Q: Which surface of the target does this nanobody cover? The target is a DUF4402 domain-containing protein from Erythrobacter.

Target sequence: MLAPPALARDGTSASATGSASAAIVQPITVRALEDLLFGTLAIGTDASGSITVDPASGSVAFLGALRSVCGAGGCLAHPAVFGVTGEAGRRYRIDAPASAIANPVEGAGPALSVVDIQISVSSLPGNATIGLLDSNGEDRFRLGGTLQVPAGSPAGFYRADVEVVVTYD

Starting nanobody: EVQLVESGGGLVQPGGSLRLSCAASGYTVSIAVSGWYRQAPGKGREFVAAIYTNGSTDYADSVKGRFTISRDNSKNTVYLQMNSLRAEDTAVYYCAAVVRLGGVQLYWGQGTQVTVSS

Here is the predicted structure of the unmutated complex.
């Protein structure tokens, strides 16, 4: 902020000169393009289970008593997809939680834990935390994880709420 | 290639203990979800325990408090400590893992027999 010039009075004067500089920085933004979905699932009362969604391939696997209602895993299950926009050619970091909560899309069933959250970055395959904005200032990353489903959980469709933060590197 | 090899099964009296081992090769256990299943004669394969990459664990109700799943990342091995064994724990025990190698897939071991009888 420049100092304002001083007002002159009778027999006196004052002035000030200051330097100002500014760098125009294109802000980095992230937008959820697709939600992390675990699909429609059912489980009995005798044992727990889990479903893992791979961020890179979109493939799924089940452990325990959990089953897809739609058949062999992956019906409607898919990774989350995030779009990143910012300064072309800049690197950025992705901060994602190690765990999150999945809620049933309908009804008042209990929140379930999502663990082992994993990231796959389109611009730098194999990287989990760093991306590179292209010549249009764009990149994408995908997010997967493992939904833990206790025995006796209501059958239903579960969607994870995952908050991610991106920052210039 | 992914391989899971169970060991440590055997004959034990009720109330006794056994420790099962699952030696893994072709992947790193610290980045996989691992589990144990069991199959009694004439029954389907049922879930026993899981350990996730973050170290959290999960158990079937029938074994909670008696069985403990663990892993040793330096030995690339998953364990199942079975205490207070009962006749109904008699089964073939299988190691399983959800492994990320270009995609995610469930792999199985060959199984180890546990027999609980007096």
């Amino acid at each position: 902020m420049l100092a304002p010039p001083a007002l002159a009075r009778d027999g006196t004067s004052a002035s000030a000169t200051g330097s100002a500089s500014a760098a125009i920085v294109q802000p980095i933004t992230v937008r959820a393009l697709e939600d992390l979905l675990f699909g429609t699932l059912a489980i009995g009362t005798d044992a727990s289970g889990s479903i893992t969604v791979d961020p890179a391939s979109g493939s799924v696997a089940f452990l325990g008593a959990l089953r897809s209602v739609c058949g062999a895993g992956g019906c409607l299950a898919h990774p989350a997809v995030f779009g990143v926009t910012g300064e072309a050619g800049r690197r950025y970091r992705i901060d994602a939680p190690a765990s999150a909560i999945a809620n049933p899309v309908e009804g008042a069933g209990p929140a379930l834990s999502v663990v082992d959250i994993q990231i796959s970055v389109s611009s730098l395959p194999g990287n989990a935390t760093i991306g590179l904005l292209d010549s249009n200032g764009e990149d994408r990353f995908r997010l997967g994880g493992t939904l833990q489903v206790p025995a006796g959980s209501p059958a239903g469709f579960y969607r994870a709420d995952v908050e991610v933060v991106v920052t210039y590197d | 290639e992914v391989q899971l090899v169970e060991s440590g099964g055997g004959l034990v009296q009720p109330g006794g203990s056994l420790r099962l081992s699952c030696a893994a090769s072709g992947y790193t256990v610290s980045i996989a979800v691992s589990g144990w299943y069991r199959q009694a004669p004439g029954k389907g394969r049922e879930f026993v325990a899981a350990i996730y990459t973050n170290g959290s664990t999960d158990y079937a109700d029938s074994v909670k408090g008696r069985f403990t799943i663990s892993r040793d990342n330096s030995k690339n091995t998953v364990y199942l400590q079975m205490n207070s064994l009962r006749a109904e724990d008699t089964a073939v025990y299988y190691c399983a893992a959800v492994v990320r190698l270009g995609g995610v897939q469930l792999y199985w071991g060959q199984g180890t027999q546990v027999t609980v009888s007096s």

A: It covers several strands and their adjoining loops. The binder's CDR3 lies over target Thr52, Ala61 and Leu63, its framework meets Leu63 and Gly64, and its CDR2 reaches Ser48, Asp116 and Gln148. All structures and outcomes here are computed predictions, not measurements. Numbering is sequential along each chain, not an antibody scheme.

Q: What happens with Ser34 to Gly and Gly35 to Phe in CDR1?

A: The pair is predicted to destabilize the complex greatly. Both original residues graze target Leu63, and the mutant cannot be placed reliably. A phenyl ring may not fit where glycine was, though either mutation could be responsible.

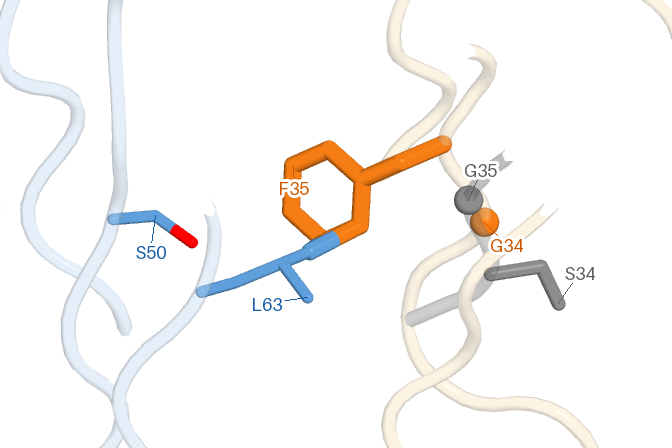
Gly35 to Phe and Ser34 to Gly near target Ser50 and Leu63, with old side chains gray, new ones orange and target residues blue. In every panel, a dashed line is a polar contact in that particular model; a bond that most other predictions lack is treated as absent in the text.

Q: And Asn54 to Arg in CDR2?

A: It comes out far behind in the prediction. The backbone of Asn54 hydrogen-bonds to target Asp116. Arginine might seem a natural partner for that acid, but the binding mode becomes uncertain, perhaps because the long side chain disturbs the loop.

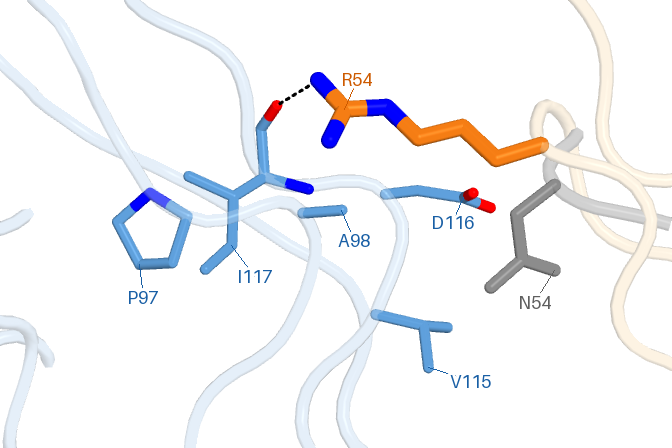
Asn54 to Arg beside target Val115, Asp116 and Ile117.

Q: What about Thr53 to Val with Asp58 to Gly, both in CDR2?

A: The modelled interface improves, making this the running best. Valine gives up threonine's hydrogen bonds to target Asp116 but still rests against it, while Gly58 loses the bond to target Ser48. Binder Asp61 gains contact with target Asp46, and some framework packing on target Ala47 and Gly64 goes. These contacts do not readily explain the gain.

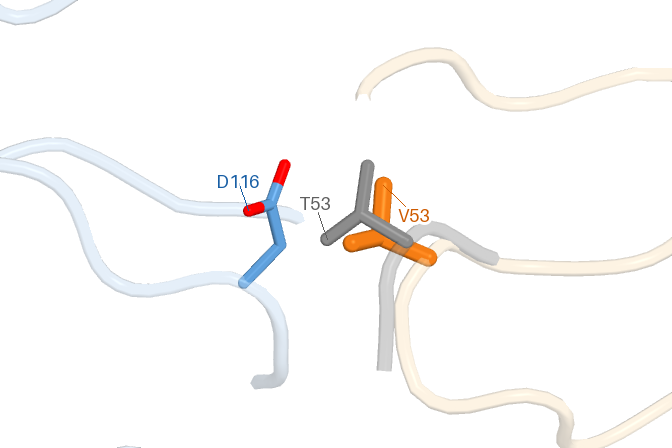
Thr53 to Val next to target Asp116.

Q: How does Ser56 to Tyr in CDR2 fare on that design?

A: It is predicted to be very harmful. Serine hydrogen-bonds to target Gln148, and with tyrosine no dependable arrangement emerges. The ring may be hard to accommodate in these surroundings.

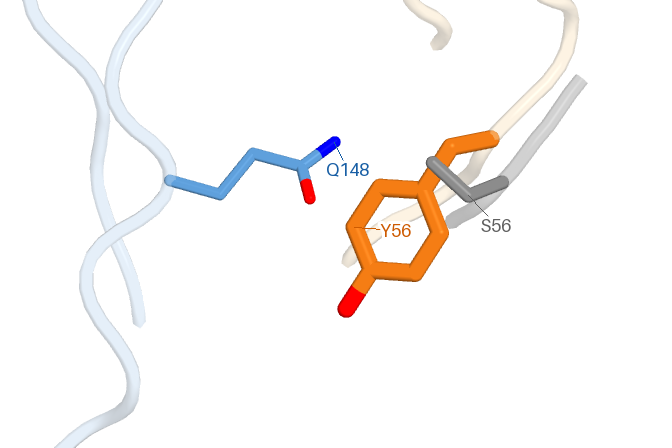
Ser56 to Tyr near target Gln148.

Q: Suppose Val53 goes to His, and Val104 in CDR3 to Asn?

A: The modelled interface deteriorates sharply. Val53 leans on target Asp116, while Val104 nestles among target Thr52, Asp54, Ser59, Val60 and Ala61. The mutant's placement is unresolved. A polar amide may suit that niche poorly, but histidine could also contribute.

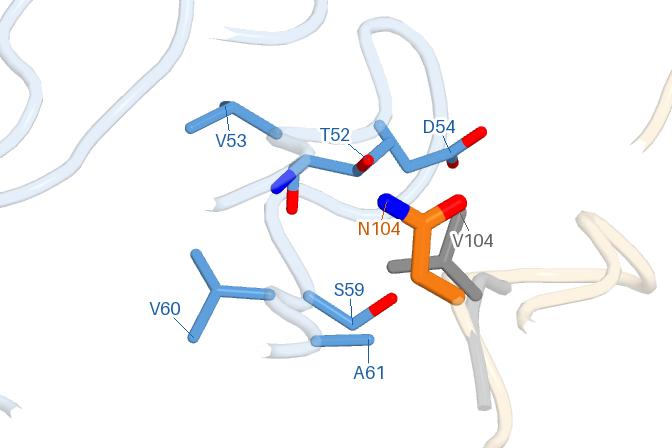
Val104 to Asn, laid onto the earlier design's pose, among target Thr52, Asp54, Ser59 and Ala61.

Q: What of Tyr52 to Gln in CDR2, with Gly102 to Ala and Leu106 to Gly in CDR3?

A: This mutant falls far behind in the prediction and has no trustworthy pose. Tyr52 covers target Ser50, Thr146 and Gln148, whereas Gly102 only brushes target Ser57, and Leu106 the strand around Phe62. Losing the aromatic face is a plausible cause, though not an isolated one.

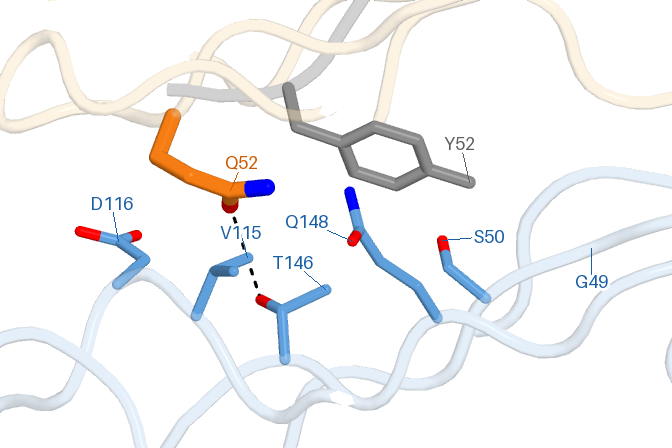
Tyr52 to Gln facing target Ser50, Thr146 and Gln148.

Q: And Val104 to Ser alone?

A: It is predicted to destabilize the complex severely. Valine fills the patch between target Thr52 and Ala61, its backbone bonded to target Ser59. With serine the docking is unclear, suggesting that this spot needs nonpolar bulk.

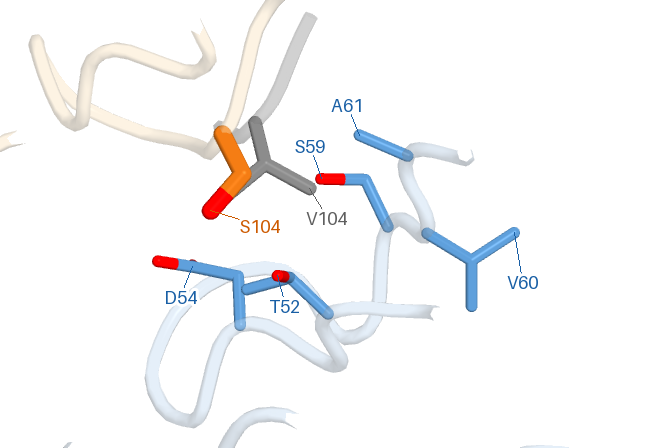
Val104 to Ser among target Thr52, Asp54, Ser59, Val60 and Ala61.

Q: What does Tyr52 to Phe do?

A: It is predicted to be very harmful, leaving no reliable pose. Phenylalanine keeps the ring that lies on target Ser50, Thr146 and Gln148, so the hydroxyl appears important on this polar patch, although packing alone does not show why.

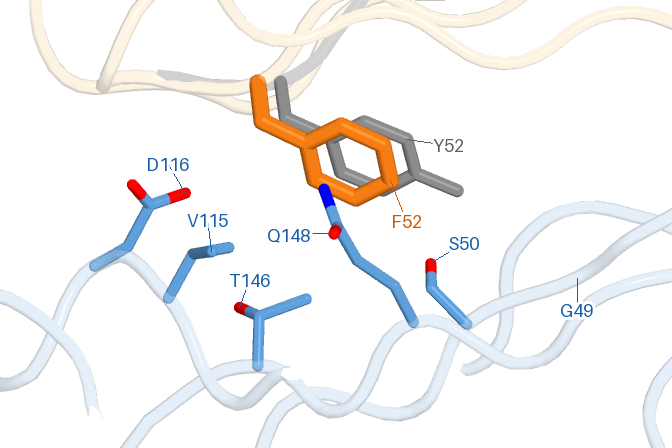
Tyr52 to Phe beside target Ser50, Thr146 and Gln148.

Q: How about Gly58 to Tyr and Tyr59 to Asn in CDR2, plus Ala96 to Pro in CDR3?

A: Together they come out far behind in the prediction. The original residues only skim target Ala47, Ser48 and Leu63, and the mutant cannot be positioned with confidence. Tyrosine might crowd the interface, or proline might distort the base of CDR3.

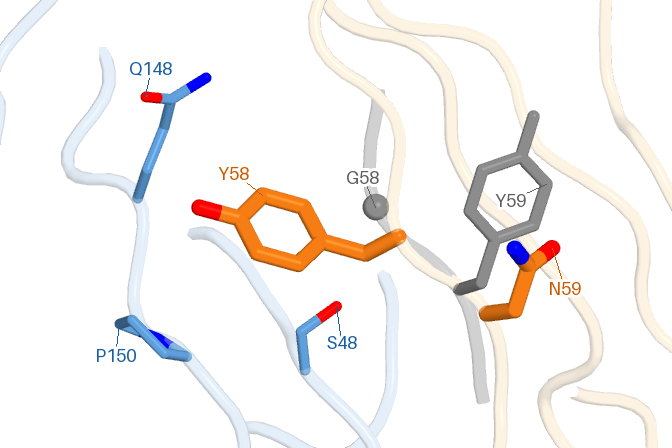
Gly58 to Tyr and Tyr59 to Asn, with target Ser48, Gln148 and Pro150.

Q: And Tyr59 to Asn by itself?

A: It is predicted to stabilize the complex greatly and becomes the running best. Tyrosine hardly reaches target Ala47 and Ser48, whereas Asn59 hydrogen-bonds through its backbone to Ser48, including a main-chain pairing. The smaller residue may let the chains approach. The previous mutant's setback therefore probably involves Tyr58, Pro96 or both.

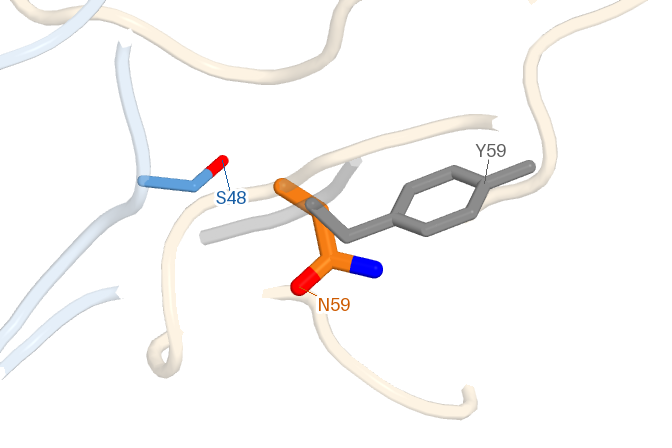
Tyr59 to Asn next to target Ser48.

Q: With Asn59 in place, what does Ser56 to Tyr do?

A: Again the modelled interface deteriorates badly. The serine that bonds to target Gln148 is gone and no clear binding mode remains, so Asn59 is not enough to accommodate the ring.

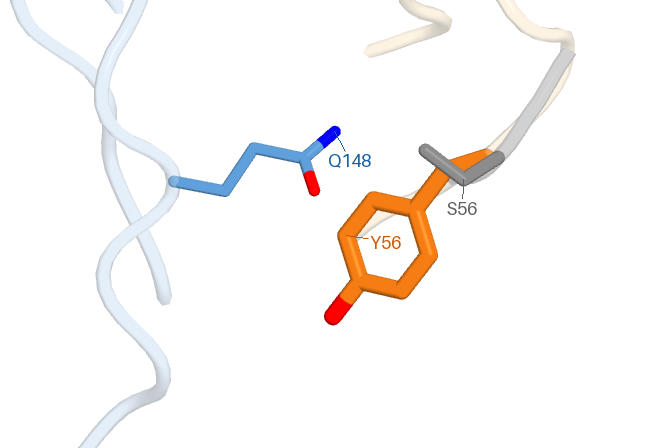
Ser56 to Tyr beside target Gln148.

Q: What if Ser56 to Tyr comes with Val33 to Gly in CDR1 and Ile51 to Phe in CDR2?

A: That combination comes out ahead in the prediction and is the new running best. Tyr56 trades the bond to target Gln148 for packing against Pro150, a good partner for an aromatic ring. Gly33 sheds valine's faint contacts with target Thr52 and Thr146, and Phe51 just reaches Leu63, where isoleucine had no steady contact.

Binder Tyr52 leaves target Thr146 and hydrogen-bonds to Ser48, binder Phe47 shifts from target Leu63 to Ala65, and Asn59 loses its main-chain pairing. One or both companion mutations may let the binder settle differently, making room for Tyr56.

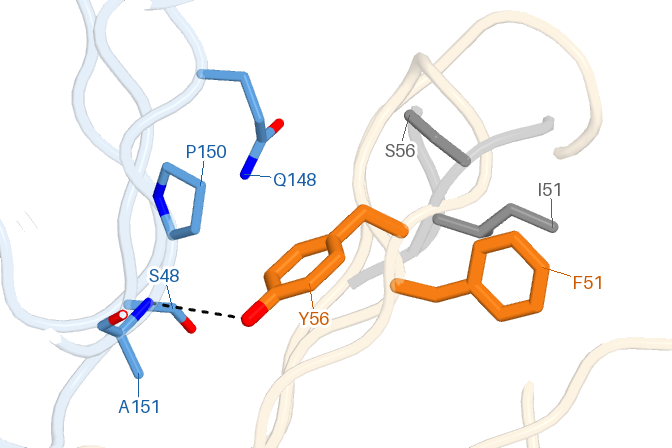
Ser56 to Tyr and Ile51 to Phe, with target Ser48, Gln148, Pro150 and Ala151.

Q: From there, what about Gly33 to Ser and Tyr56 to Ser?

A: They are predicted to be very harmful. Ser33 still grazes target Leu63, and Ser56 regains the Gln148 bond in place of the Pro150 contact. Binder Phe47 moves from target Ala65 to Ala47, and Tyr52 loses its packing and backbone bond with target Ser48. The restored bond apparently cannot cover those losses.

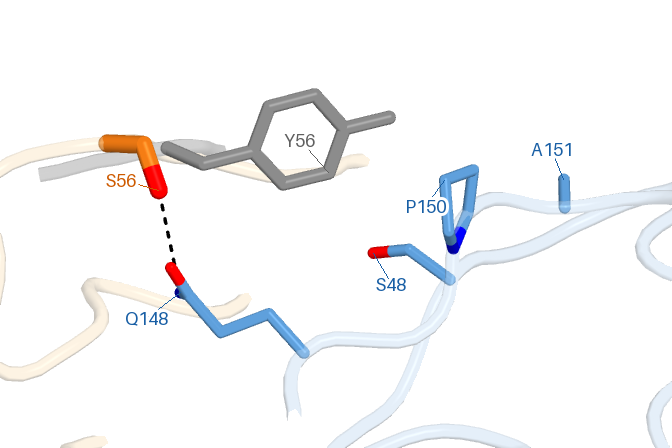
Tyr56 to Ser near target Ser48, Gln148 and Pro150.

Q: And Gly35 to Lys in CDR1, with Gly102 to Leu and Gly103 to Tyr in CDR3?

A: The prediction puts this mutant far behind, with its pose in doubt. Gly35 lightly touches target Leu63, and the CDR3 pair skims target Asp54, Ser57 and Ser59. These glycines may permit close approach or a tight turn, but their roles are not separated.

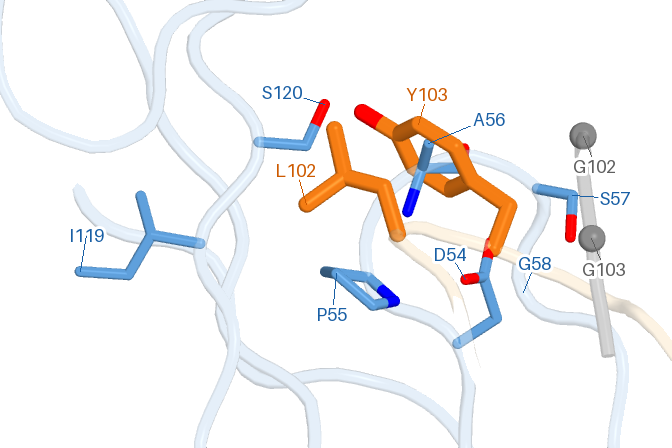
Gly103 to Tyr and Gly102 to Leu, laid onto the earlier design's pose, near target Asp54 and Ser57.

Q: What follows from Val53 to Arg, Tyr56 to His and Val104 to Ile?

A: They are predicted to destabilize the complex strongly, and no convincing arrangement results. The replaced residues sit against target Asp116 and Thr146, Pro150, and the Ala61 patch, respectively. Even isoleucine could overfill a snug site, but no single mutation can be blamed.

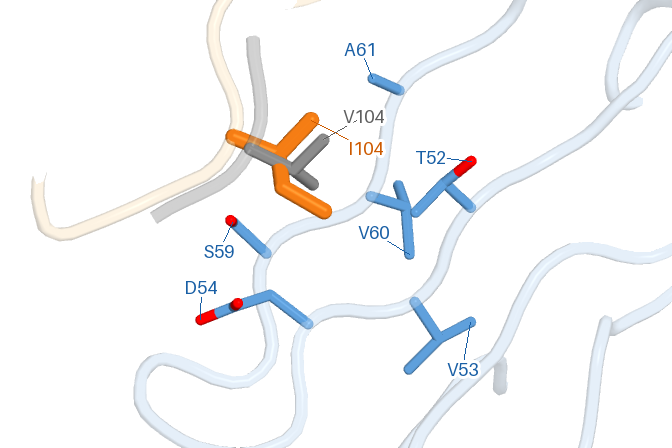
Val104 to Ile among target Thr52, Asp54, Ser59 and Ala61.

Q: How about Ala50 to Met in CDR2 and Gln105 to Asn in CDR3?

A: The modelled interface deteriorates greatly. Position 105 stays in marginal contact with target Ala61. Alanine rests on target Leu63, while methionine also extends to Ser48 and Gly49. Binder Tyr52 loses its Ser48 bonds and Leu63 contact, bonding instead to the backbone of target Val149, which suggests that methionine displaces it.

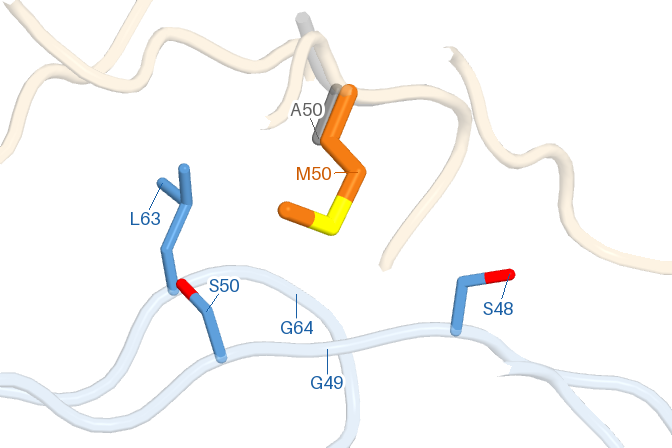
Ala50 to Met beside target Ser48, Gly49 and Leu63.

Q: And Gly33 to Val with Tyr56 to Ser?

A: This mutant comes out behind in the prediction. Val33 recovers its light contacts and Ser56 its bond to target Gln148, but the Pro150 packing goes. So do binder Ala50's contact with target Leu63 and Tyr52's bond to the Ser48 backbone. Phe51 remains, so it seems insufficient alone to match the running best.

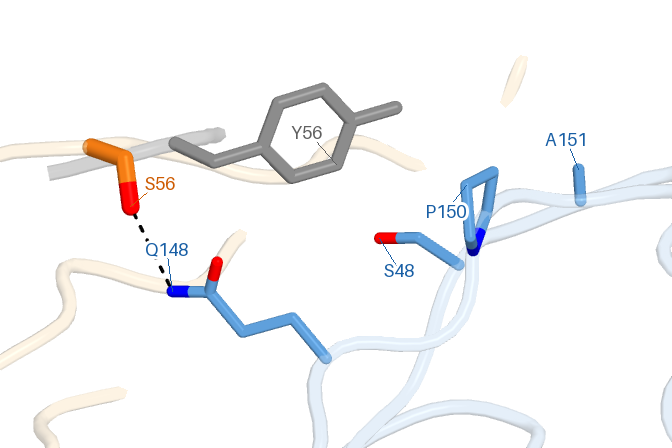
Tyr56 to Ser, with target Gln148, Pro150 and Ala151.

Q: Which design is best overall?

A: The one carrying Val33 to Gly, Ile51 to Phe, Thr53 to Val, Ser56 to Tyr, Asp58 to Gly and Tyr59 to Asn. It is predicted to be far ahead of the start, with a confidently modelled interface.

Its sequence: EVQLVESGGGLVQPGGSLRLSCAASGYTVSIAGSGWYRQAPGKGREFVAAFYVNGYTGNADSVKGRFTISRDNSKNTVYLQMNSLRAEDTAVYYCAAVVRLGGVQLYWGQGTQVTVSS

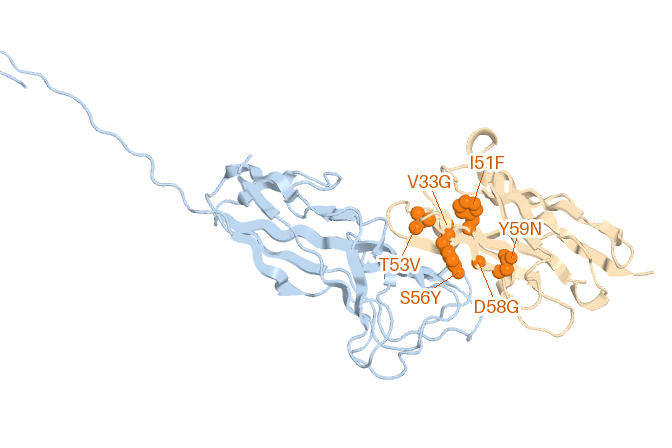
The whole final complex, with the target pale blue, the binder pale orange and side chains that differ from the start as orange spheres.

Q: So what does this target want from a binder?

A: The predictions favor two anchors on the binder. One is a compact hydrophobic side chain, Val104, on the patch around target Thr52 and Ala61. The other is Tyr52, hydroxyl included, bonding to target Ser48 and Gly49.

Around them, the favored design covers target Leu63 with small nonpolar Ala50 and Val98, sets aromatic Tyr37 and Phe47 by target Gly64, and rests Val53 against target Asp116. Its Arg100 forms salt bridges with target Asp54 and Asp116, though no mutant tests them. Asparagine is preferred over tyrosine at binder position 59, while Tyr56 against target Pro150 is favored only in the company of Gly33 and Phe51.

The predictions argue against serine at binder position 104, phenylalanine at 52 and arginine at 54. Less certainly, since those mutations come in groups, they also disfavor added bulk at 35, 50, 58, 102 and 103.